# Editing an antibody Fv against an addiction module antidote protein

The binder covered a largely helical surface of an addiction module antidote protein from Gammaproteobacteria. Its heavy chain (HC) lay over aromatic residues toward the target's N-terminus, while its light chain (LC) met leucines bordered by charged side chains.

Target sequence: MGKTAEFKTSDYLQSEQDRAEYLKVALESNDDKLILLAMREIIDSMGGMSQLSQDTGLARESLYRTLSKKGNPRFDTLIKLLDYIGLEIDFIPKHKKAV

Starting Fv: VH: DVKLQESGGGLVQPGGSLKLSCAASGFTFSSFGMSWVRQTPEKRLEWVAYINADGSRIYYPDTVKGRFTISRDNAKNTLYLQMNSLKEDTAMYYCARHRTLPFNPDSKEVWGAGTTVTVSS VL: DIQMTQSPSSLSASLGGKVTITCKASQDIEEHLAWYQHKPGKGPRLLIHYAWYELPGIPSRFSGSGSGRDYSFSISNLEPEDIATYYCLQSFKGFTFGGGTKLEIK

Co-folded model of the target and the binder:
């Protein structure tokens, strides 16, 4: 009967732009564990791991392990998760970021 | 400076009512979720009410559900707690602003200094 | 409702030392666990988010870990300012604080 951390985080992760900015902040930390945490919090705001498993066909146990502190998702899994949350990868040259 | 100032505490008889206020300043009040948290005389902390930024989502634990009502007036930058049917509710009551994102230093969690409610005959 | 069992209820340690506080949840809370510091006359201060993430501005000598039902919080290189009561908070299903741990430095 319980739901994941629905009370606070979902207020700030409702739009795809909010989710993108949250992941951008996490990526700027240069800590891949924070990126996985941010993805998990976004998924929690969208109905949780059960809904994700149902919608993507990925096994629940695999998703919990993949999005854990020690997770190391396969690239194809990462792309599928990003697509689910409404995001895609874009490549920006490092020199452009510095300018 | 971000500031939260509670008021309205006092002595009240069992079965009585009391309304707490929390005046907010130094930030855009309507952008933040807010809570009331109490510390009992035994030094236990208990979350007693939550309300999100626009007031559309509210949570109470079973210990106060049906007796306490959290509300907010975003035009007046004020959070409220209406407490009815008071019984074992003696505590220091804190007003708290939740952070917006875990990684954003500019929107950190903030707490007031608290206001005391004493329920006794 | 989820129960949180925090241990120990009090402890005493030396300056420069290390202490560890634990919280056990009555069910899996999927790392939805925070750690707070509370000093008399002030409101509680959030230190650790999501079991292990130290908020910006929090000294690195504070750390958190754990998963499932079992969580730990440690303070290394104890300083006088660390005298406080520490609480865990689960936010997986509602909000439940642990019973608190009063830290004294001798």
């Amino acid at each position: 009967m319980g739901k994941t951390a629905e009370f606070k985080t979902s207020d700030y992760l409702q739009s795809e732009q909010d989710r993108a900015e949250y992941l951008k902040v996490a990526l700027e930390s240069n800590d891949d564990k924070l990126i996985l945490l941010a993805m998990r919090e976004i998924i929690d705001s969208m109905g949780g791991m059960s809904q994700l498993s149902q919608d993507t066909g990925l096994a629940r146990e695999s998703l919990y392990r993949t999005l854990s502190k020690k997770g190391n998702p396969r690239f194809d899994t990462l792309i599928k998760l990003l697509d689910y949350i409404g995001l895609e990868i874009d490549f920006i040259p490092k020199h452009k970021k510095a300018v | 400076d971000v500031k939260l100032q509670e008021s309205g505490g006092g002595l009240v008889q069992p079965g009585g009512s009391l309304k707490l206020s929390c005046a907010a300043s130094g930030f855009t009040f309507s952008s933040f979720g807010m809570s009331w948290v109490r510390q009992t005389p035994e030094k236990r902390l208990e979350w007693v009410a939550y309300i999100n930024a626009d007031g559309s989502r509210i949570y109470y634990p079973d210990t106060v559900k049906g007796r306490f009502t959290i509300s907010r007036d975003n035009a007046k930058n004020t959070l409220y707690l209406q407490m009815n049917s008071l019984k074992e509710d003696t505590a220091m009551y804190y007003c708290a602003r939740h952070r917006t994102l875990p990684f954003n230093p500019d929107s950190k969690e903030v707490w007031g200094a608290g206001t005391t409610v004493t329920v006794s005959s | 409702d989820i129960q949180m069992t925090q241990s120990p209820s009090s402890l005493s340690a030396s300056l420069g030392g290390k202490v560890t506080i634990t919280c056990k949840a009555s069910q899996d809370i999927e790392e939805h666990l925070a750690w707070y510091q509370h000093k008399p006359g002030k409101g509680p201060r959030l230190l650790i988010h999501y079991a292990w993430y130290e908020l910006p501005g929090i000294p690195s000598r504070f750390s958190g870990s754990g998963s499932g039902r079992d969580y730990s919080f440690s303070i290394s290189n104890l300083e006088p300012e660390d005298i406080a009561t520490y609480y865990c908070l689960q936010s997986f299903k509602g909000f439940t604080f642990g019973g608190g741990t009063k830290l004294e430095i001798k």

All structures and binding effects here were computed, not measured. Numbering is sequential along each chain, and residues without HC or LC belong to the target. The starting Fv served as the first lead.

## The light chain around Leu37 and Arg40

LC Y50D + LC F92S was predicted to compromise binding severely. LC Tyr50 had rested on Leu37 and hydrogen-bonded to Arg40, while LC Phe92 had no consistent partner. The design could not be placed reliably, so loss of the ring over Leu37 was only a possible cause.

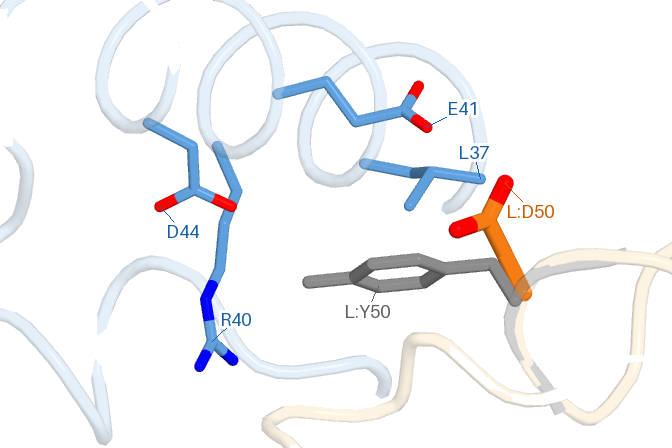
LC Y50D overlaid on the earlier complex, with the old side chain gray, the new one orange, and target Leu37, Arg40, Glu41 and Asp44 blue. Only one of the repeated predictions is pictured each time, with dashes for its possible hydrogen bonds; a bond that most other predictions lack is treated as absent in the text.

I called HC R57Y + LC Y50M neutral for predicted binding and kept the current lead. HC Arg57's bonds to Asp11 and the Glu6 backbone gave way to a tyrosine grazing Ala5 and Phe7. LC Met50 lay against Leu37 and Arg40, suggesting that a flexible hydrophobic chain could replace the ring.

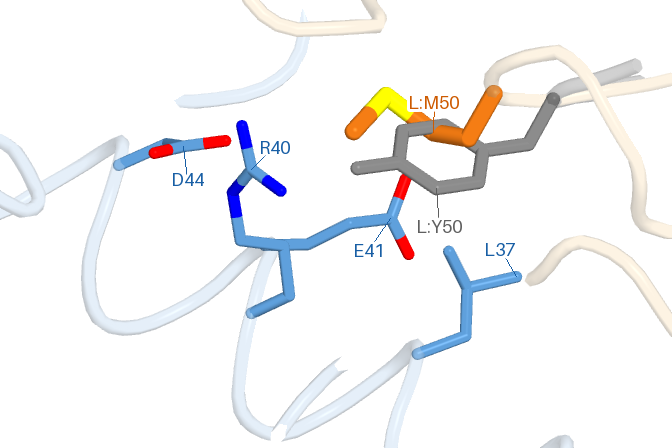
LC Y50M with target Leu37, Arg40, Glu41 and Asp44.

LC E30N + LC Y53N sharply reduced modelled affinity and left no dependable complex. LC Glu30 had bonded to Arg40 and Tyr64, and LC Tyr53 had covered Leu34 and Leu37. Short, neutral asparagines probably supplied neither the charge nor the nonpolar surface.

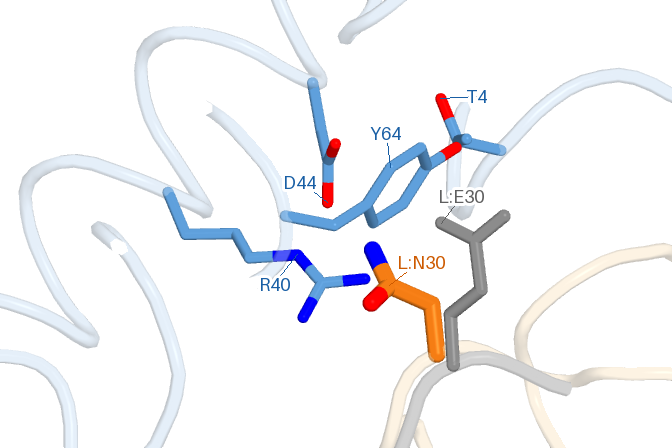
LC E30N overlaid on the earlier complex, near target Thr4, Arg40, Asp44 and Tyr64.

For LC E31Q, the affinity prediction was an improvement, making this design the current lead. LC Gln31 exchanged the Arg40 salt bridge for contact with Tyr64. Elsewhere, HC Arg99 paired with Glu41 and HC Leu101 reached Thr9, though some contacts lapsed, including LC Phe95 with Phe7. The benefit may have come from this broader resettling.

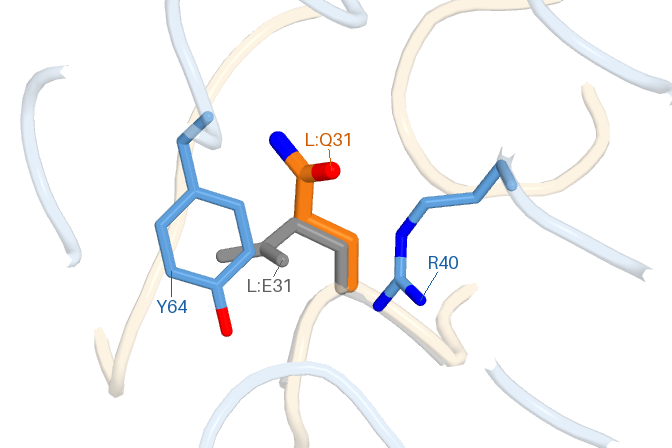
LC E31Q with target Arg40 and Tyr64, the old binder overlaid on the new complex.

## CDR-L2 and the target's leucines

Next came HC Y50M + LC W52L, which worsened predicted binding. HC Met50 kept Phe7 but lost Glu6. LC Trp52 had spanned Leu36, Leu37, Leu67, Ser68 and Lys69, whereas leucine reached only the last two, apparently too small to bridge the nonpolar patch.

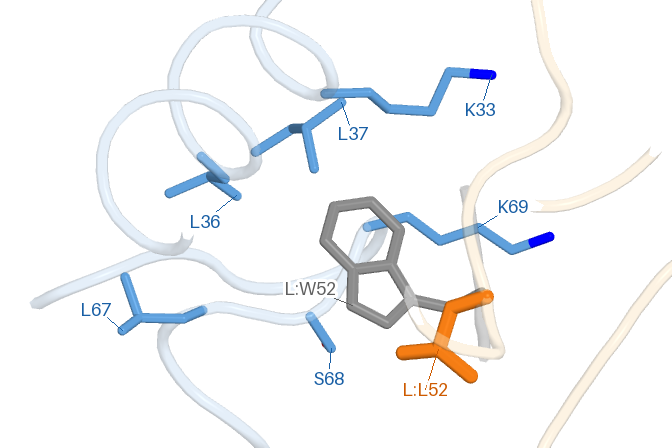
LC W52L with target Lys33, Leu36, Leu37, Leu67, Ser68 and Lys69.

With HC Y59I + LC Y50W, binding was expected to suffer greatly, and no credible placement emerged. HC Tyr59 had touched Ala5, while LC Tyr50 had nestled among Leu37, Arg40 and Glu41 and hydrogen-bonded to Asp44. Tryptophan may have been too bulky there, though neither edit was tested alone.

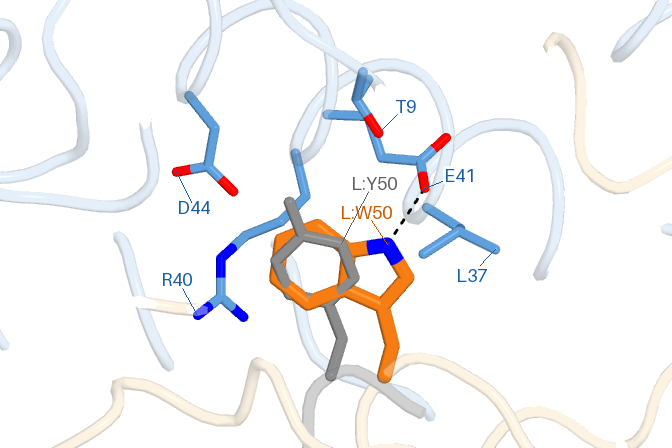
LC Y50W with target Thr9, Leu37, Arg40, Glu41 and Asp44.

I judged LC Y53F neutral for computed binding, and the current lead stood. Either ring contacted Lys33, Leu34 and Leu37, so the hydroxyl seemed dispensable.

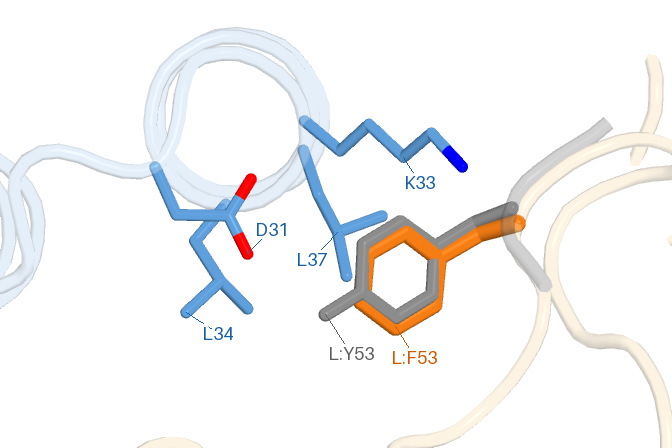
LC Y53F with target Asp31, Lys33, Leu34 and Leu37.

## CDR-H3 at Tyr22 and CDR-L3 at the N-terminus

HC L101P + HC F103Q boosted predicted affinity, and both edits were carried forward. HC Pro101 retained Tyr12, Leu13 and Tyr22 but released Thr9. HC Gln103 settled against Tyr22, which phenylalanine had only brushed, and HC Asn52 gained a hydrogen bond to Asp11. Proline may have stiffened the loop while glutamine replaced an underused hydrophobe, but their contributions were not separated.

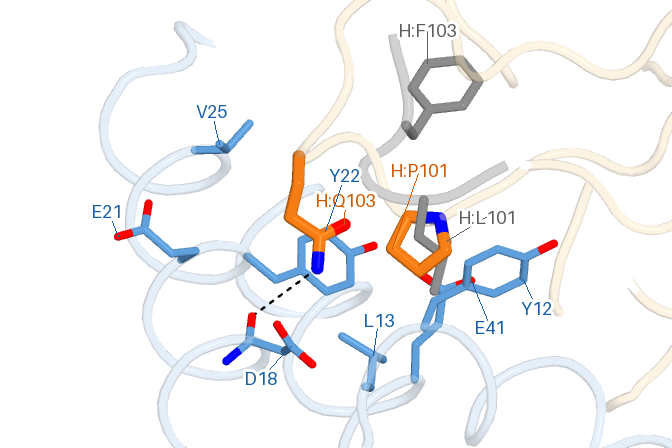
HC L101P + HC F103Q with target residues including Tyr12, Leu13 and Tyr22.

For LC Y53F + LC F92D, computed affinity improved, and this design became the current lead. LC Phe53 kept the same partners. LC Asp92 preserved backbone hydrogen bonds with Thr4 and Ala5 and turned simple contact with Lys3 into a salt bridge, and LC Glu30 also paired with that lysine. The earlier neutrality of LC Y53F pointed to the new charge, although that comparison used a different lead.

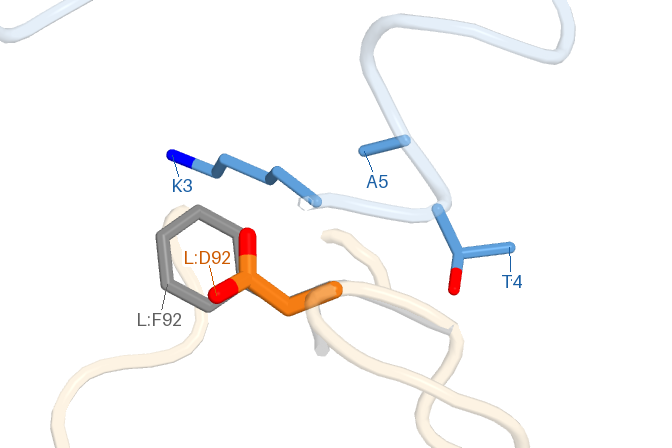
LC F92D with target Lys3, Thr4 and Ala5.

## Around Tyr12 and the light-chain footprint

I then considered HC T100A + LC W52E, which weakened modelled binding. HC Ala100 still touched Tyr12, but LC Glu52 lost Leu36 while gaining a hydrogen bond to the Lys69 backbone. The binder shifted, and HC Asn52 released Asp11. As with leucine at LC position 52, reduced nonpolar coverage was a plausible cost.

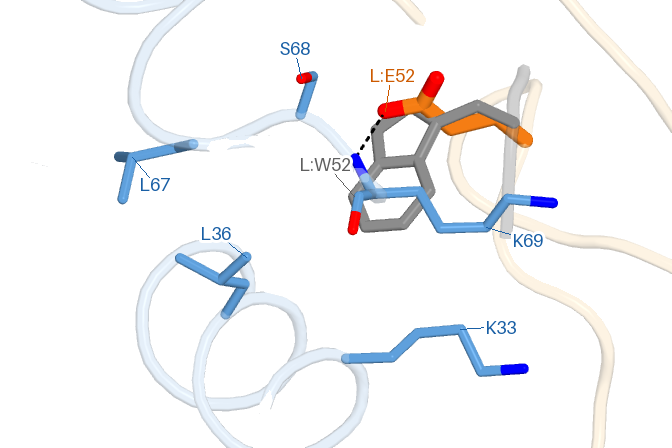
LC W52E with target Lys33, Leu36, Leu67, Ser68 and Lys69.

LC Y50P + LC K93S was predicted to impair binding heavily. LC Pro50 merely skimmed Leu37, abandoning tyrosine's contacts with Arg40, Glu41 and Asp44. LC Ser93 lost Lys3 and scarcely reached Thr4. Both replacements were probably too short, and proline may also have strained its loop.

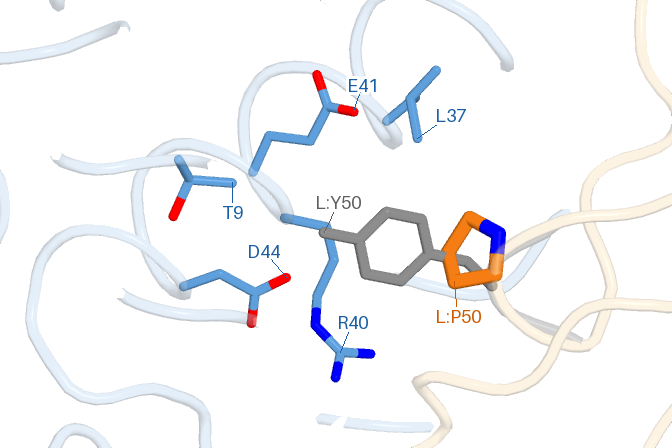
LC Y50P with target Thr9, Leu37, Arg40, Glu41 and Asp44.

I rated HC A53R + HC Q103M neutral for predicted binding, and neither edit was kept. HC Arg53 stayed against Tyr12 but traded alanine's backbone hydrogen bond to it for a bond to the Asp11 backbone. HC Met103 reached Leu34, whereas glutamine had no lasting contact in the current lead.

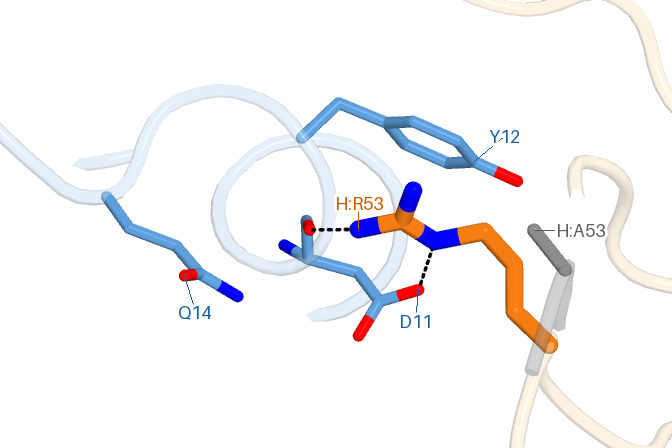
HC A53R with target Asp11, Tyr12 and Gln14.

LC D28W + LC D92H cut computed affinity steeply. The aspartates had formed salt bridges with Arg60 and Lys3, respectively. LC Trp28 instead leaned on Arg60 and Tyr64, while LC His92 lost Lys3 and the backbone bonds to Thr4 and Ala5. LC Glu30 lost Lys3 too. Added bulk seemed a poor substitute for charge pairing.

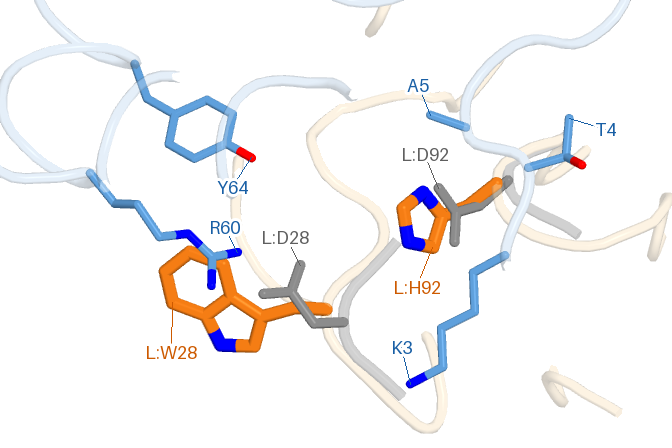
LC D28W + LC D92H with target Lys3, Thr4, Ala5, Arg60 and Tyr64.

For HC N104Q + LC S91D, predicted affinity hardly departed from the current lead, which was retained. HC position 104 stayed without a regular partner. LC Asp91 kept the backbone bond to Ala5 and added a salt bridge to Lys8, perhaps offset by the cost of stripping water from both charges.

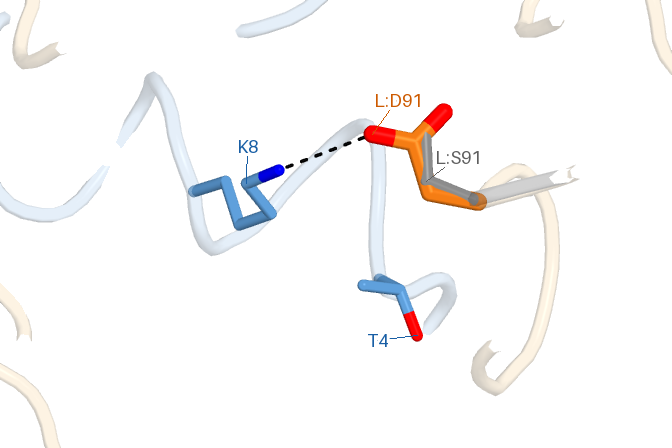
LC S91D with target Thr4 and Lys8.

HC P102L left modelled binding about unchanged and was not adopted. Leucine kept proline's contact with Tyr12 but lost Tyr22, while neighbouring HC Pro101 picked up Thr9 and Tyr12, possibly compensating.

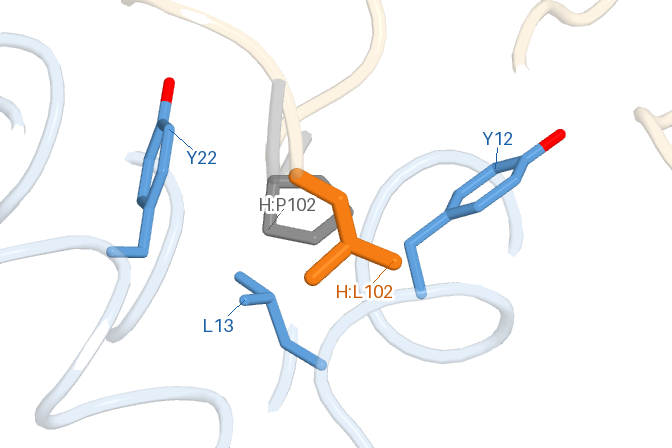
HC P102L with target Tyr12, Leu13 and Tyr22.

With LC D28E + LC Q31K, binding was expected to be far weaker, and the design found no trustworthy position. LC Asp28 had paired with Arg60, and LC Gln31 had hydrogen-bonded to Arg40 and touched Tyr64. Lysine might have repelled Arg40, though the longer acid could also have fitted poorly.

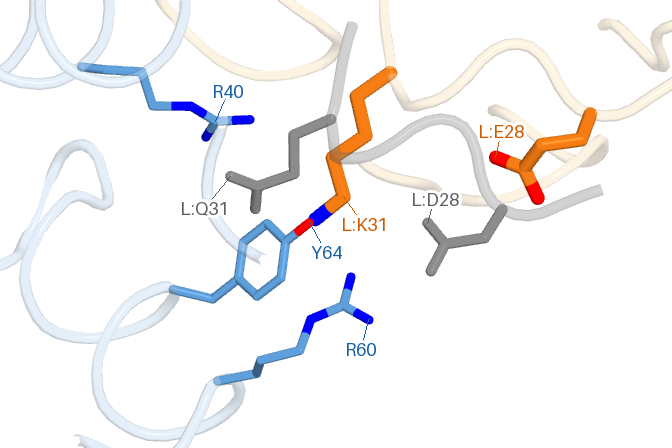
LC D28E + LC Q31K with target Arg40, Arg60 and Tyr64.

I called HC A53R alone a loss for predicted binding. HC Arg53 again gave up the backbone bond to Tyr12. It formed a salt bridge with Asp11 while HC Arg57 lost its own, suggesting competition for one carboxylate. HC Q103M may have offset this edit's cost in the earlier pair.

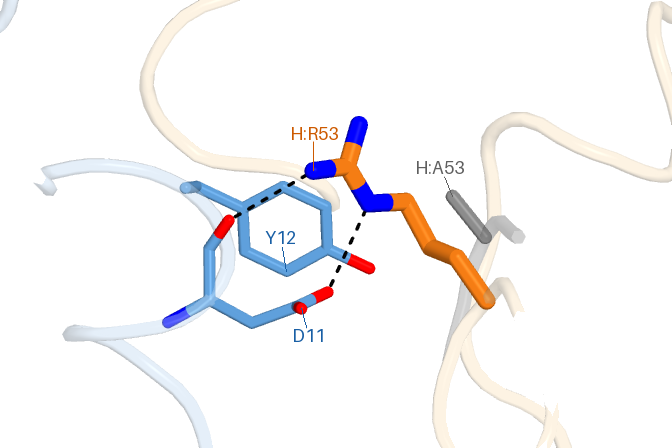
HC A53R with target Asp11 and Tyr12.

## The whole interface

The best design carried HC L101P + HC F103Q + LC E31Q + LC Y53F + LC F92D. Its interface was modelled with confidence, and its predicted binding was far better than the starting Fv's.

Final Fv: VH: DVKLQESGGGLVQPGGSLKLSCAASGFTFSSFGMSWVRQTPEKRLEWVAYINADGSRIYYPDTVKGRFTISRDNAKNTLYLQMNSLKEDTAMYYCARHRTPPQNPDSKEVWGAGTTVTVSS VL: DIQMTQSPSSLSASLGGKVTITCKASQDIEQHLAWYQHKPGKGPRLLIHYAWFELPGIPSRFSGSGSGRDYSFSISNLEPEDIATYYCLQSDKGFTFGGGTKLEIK

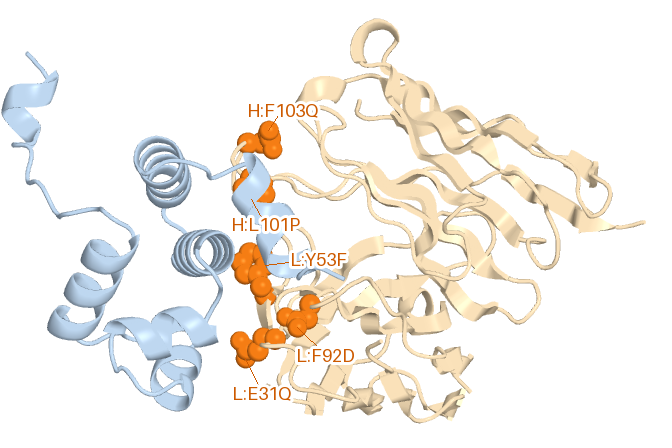
The final complex, with the target pale blue, the binder pale orange and side chains changed from the start as orange spheres.

On the light chain, the predictions favored acids facing Lys3 and Arg60, supplied by LC Asp28, LC Glu30 and LC Asp92, with neutral LC Gln31 beside Arg40 and Tyr64. They also favored aromatic cover for the target's leucines from LC Tyr50, LC Trp52 and either phenylalanine or tyrosine at LC position 53. On the heavy chain, they favored HC Pro101 together with HC Gln103 in the loop over Tyr22, small HC Ala53 against Tyr12, and HC Arg57 paired with Asp11.

The changes to avoid, inferred mostly from paired edits, were removing those acids, shrinking LC Trp52, and placing lysine at LC position 31, asparagine at LC position 53, or aspartate, proline or tryptophan at LC position 50, where methionine was tolerated. HC A53R alone was also disfavored, a reminder that a new salt bridge did not guarantee better predicted binding.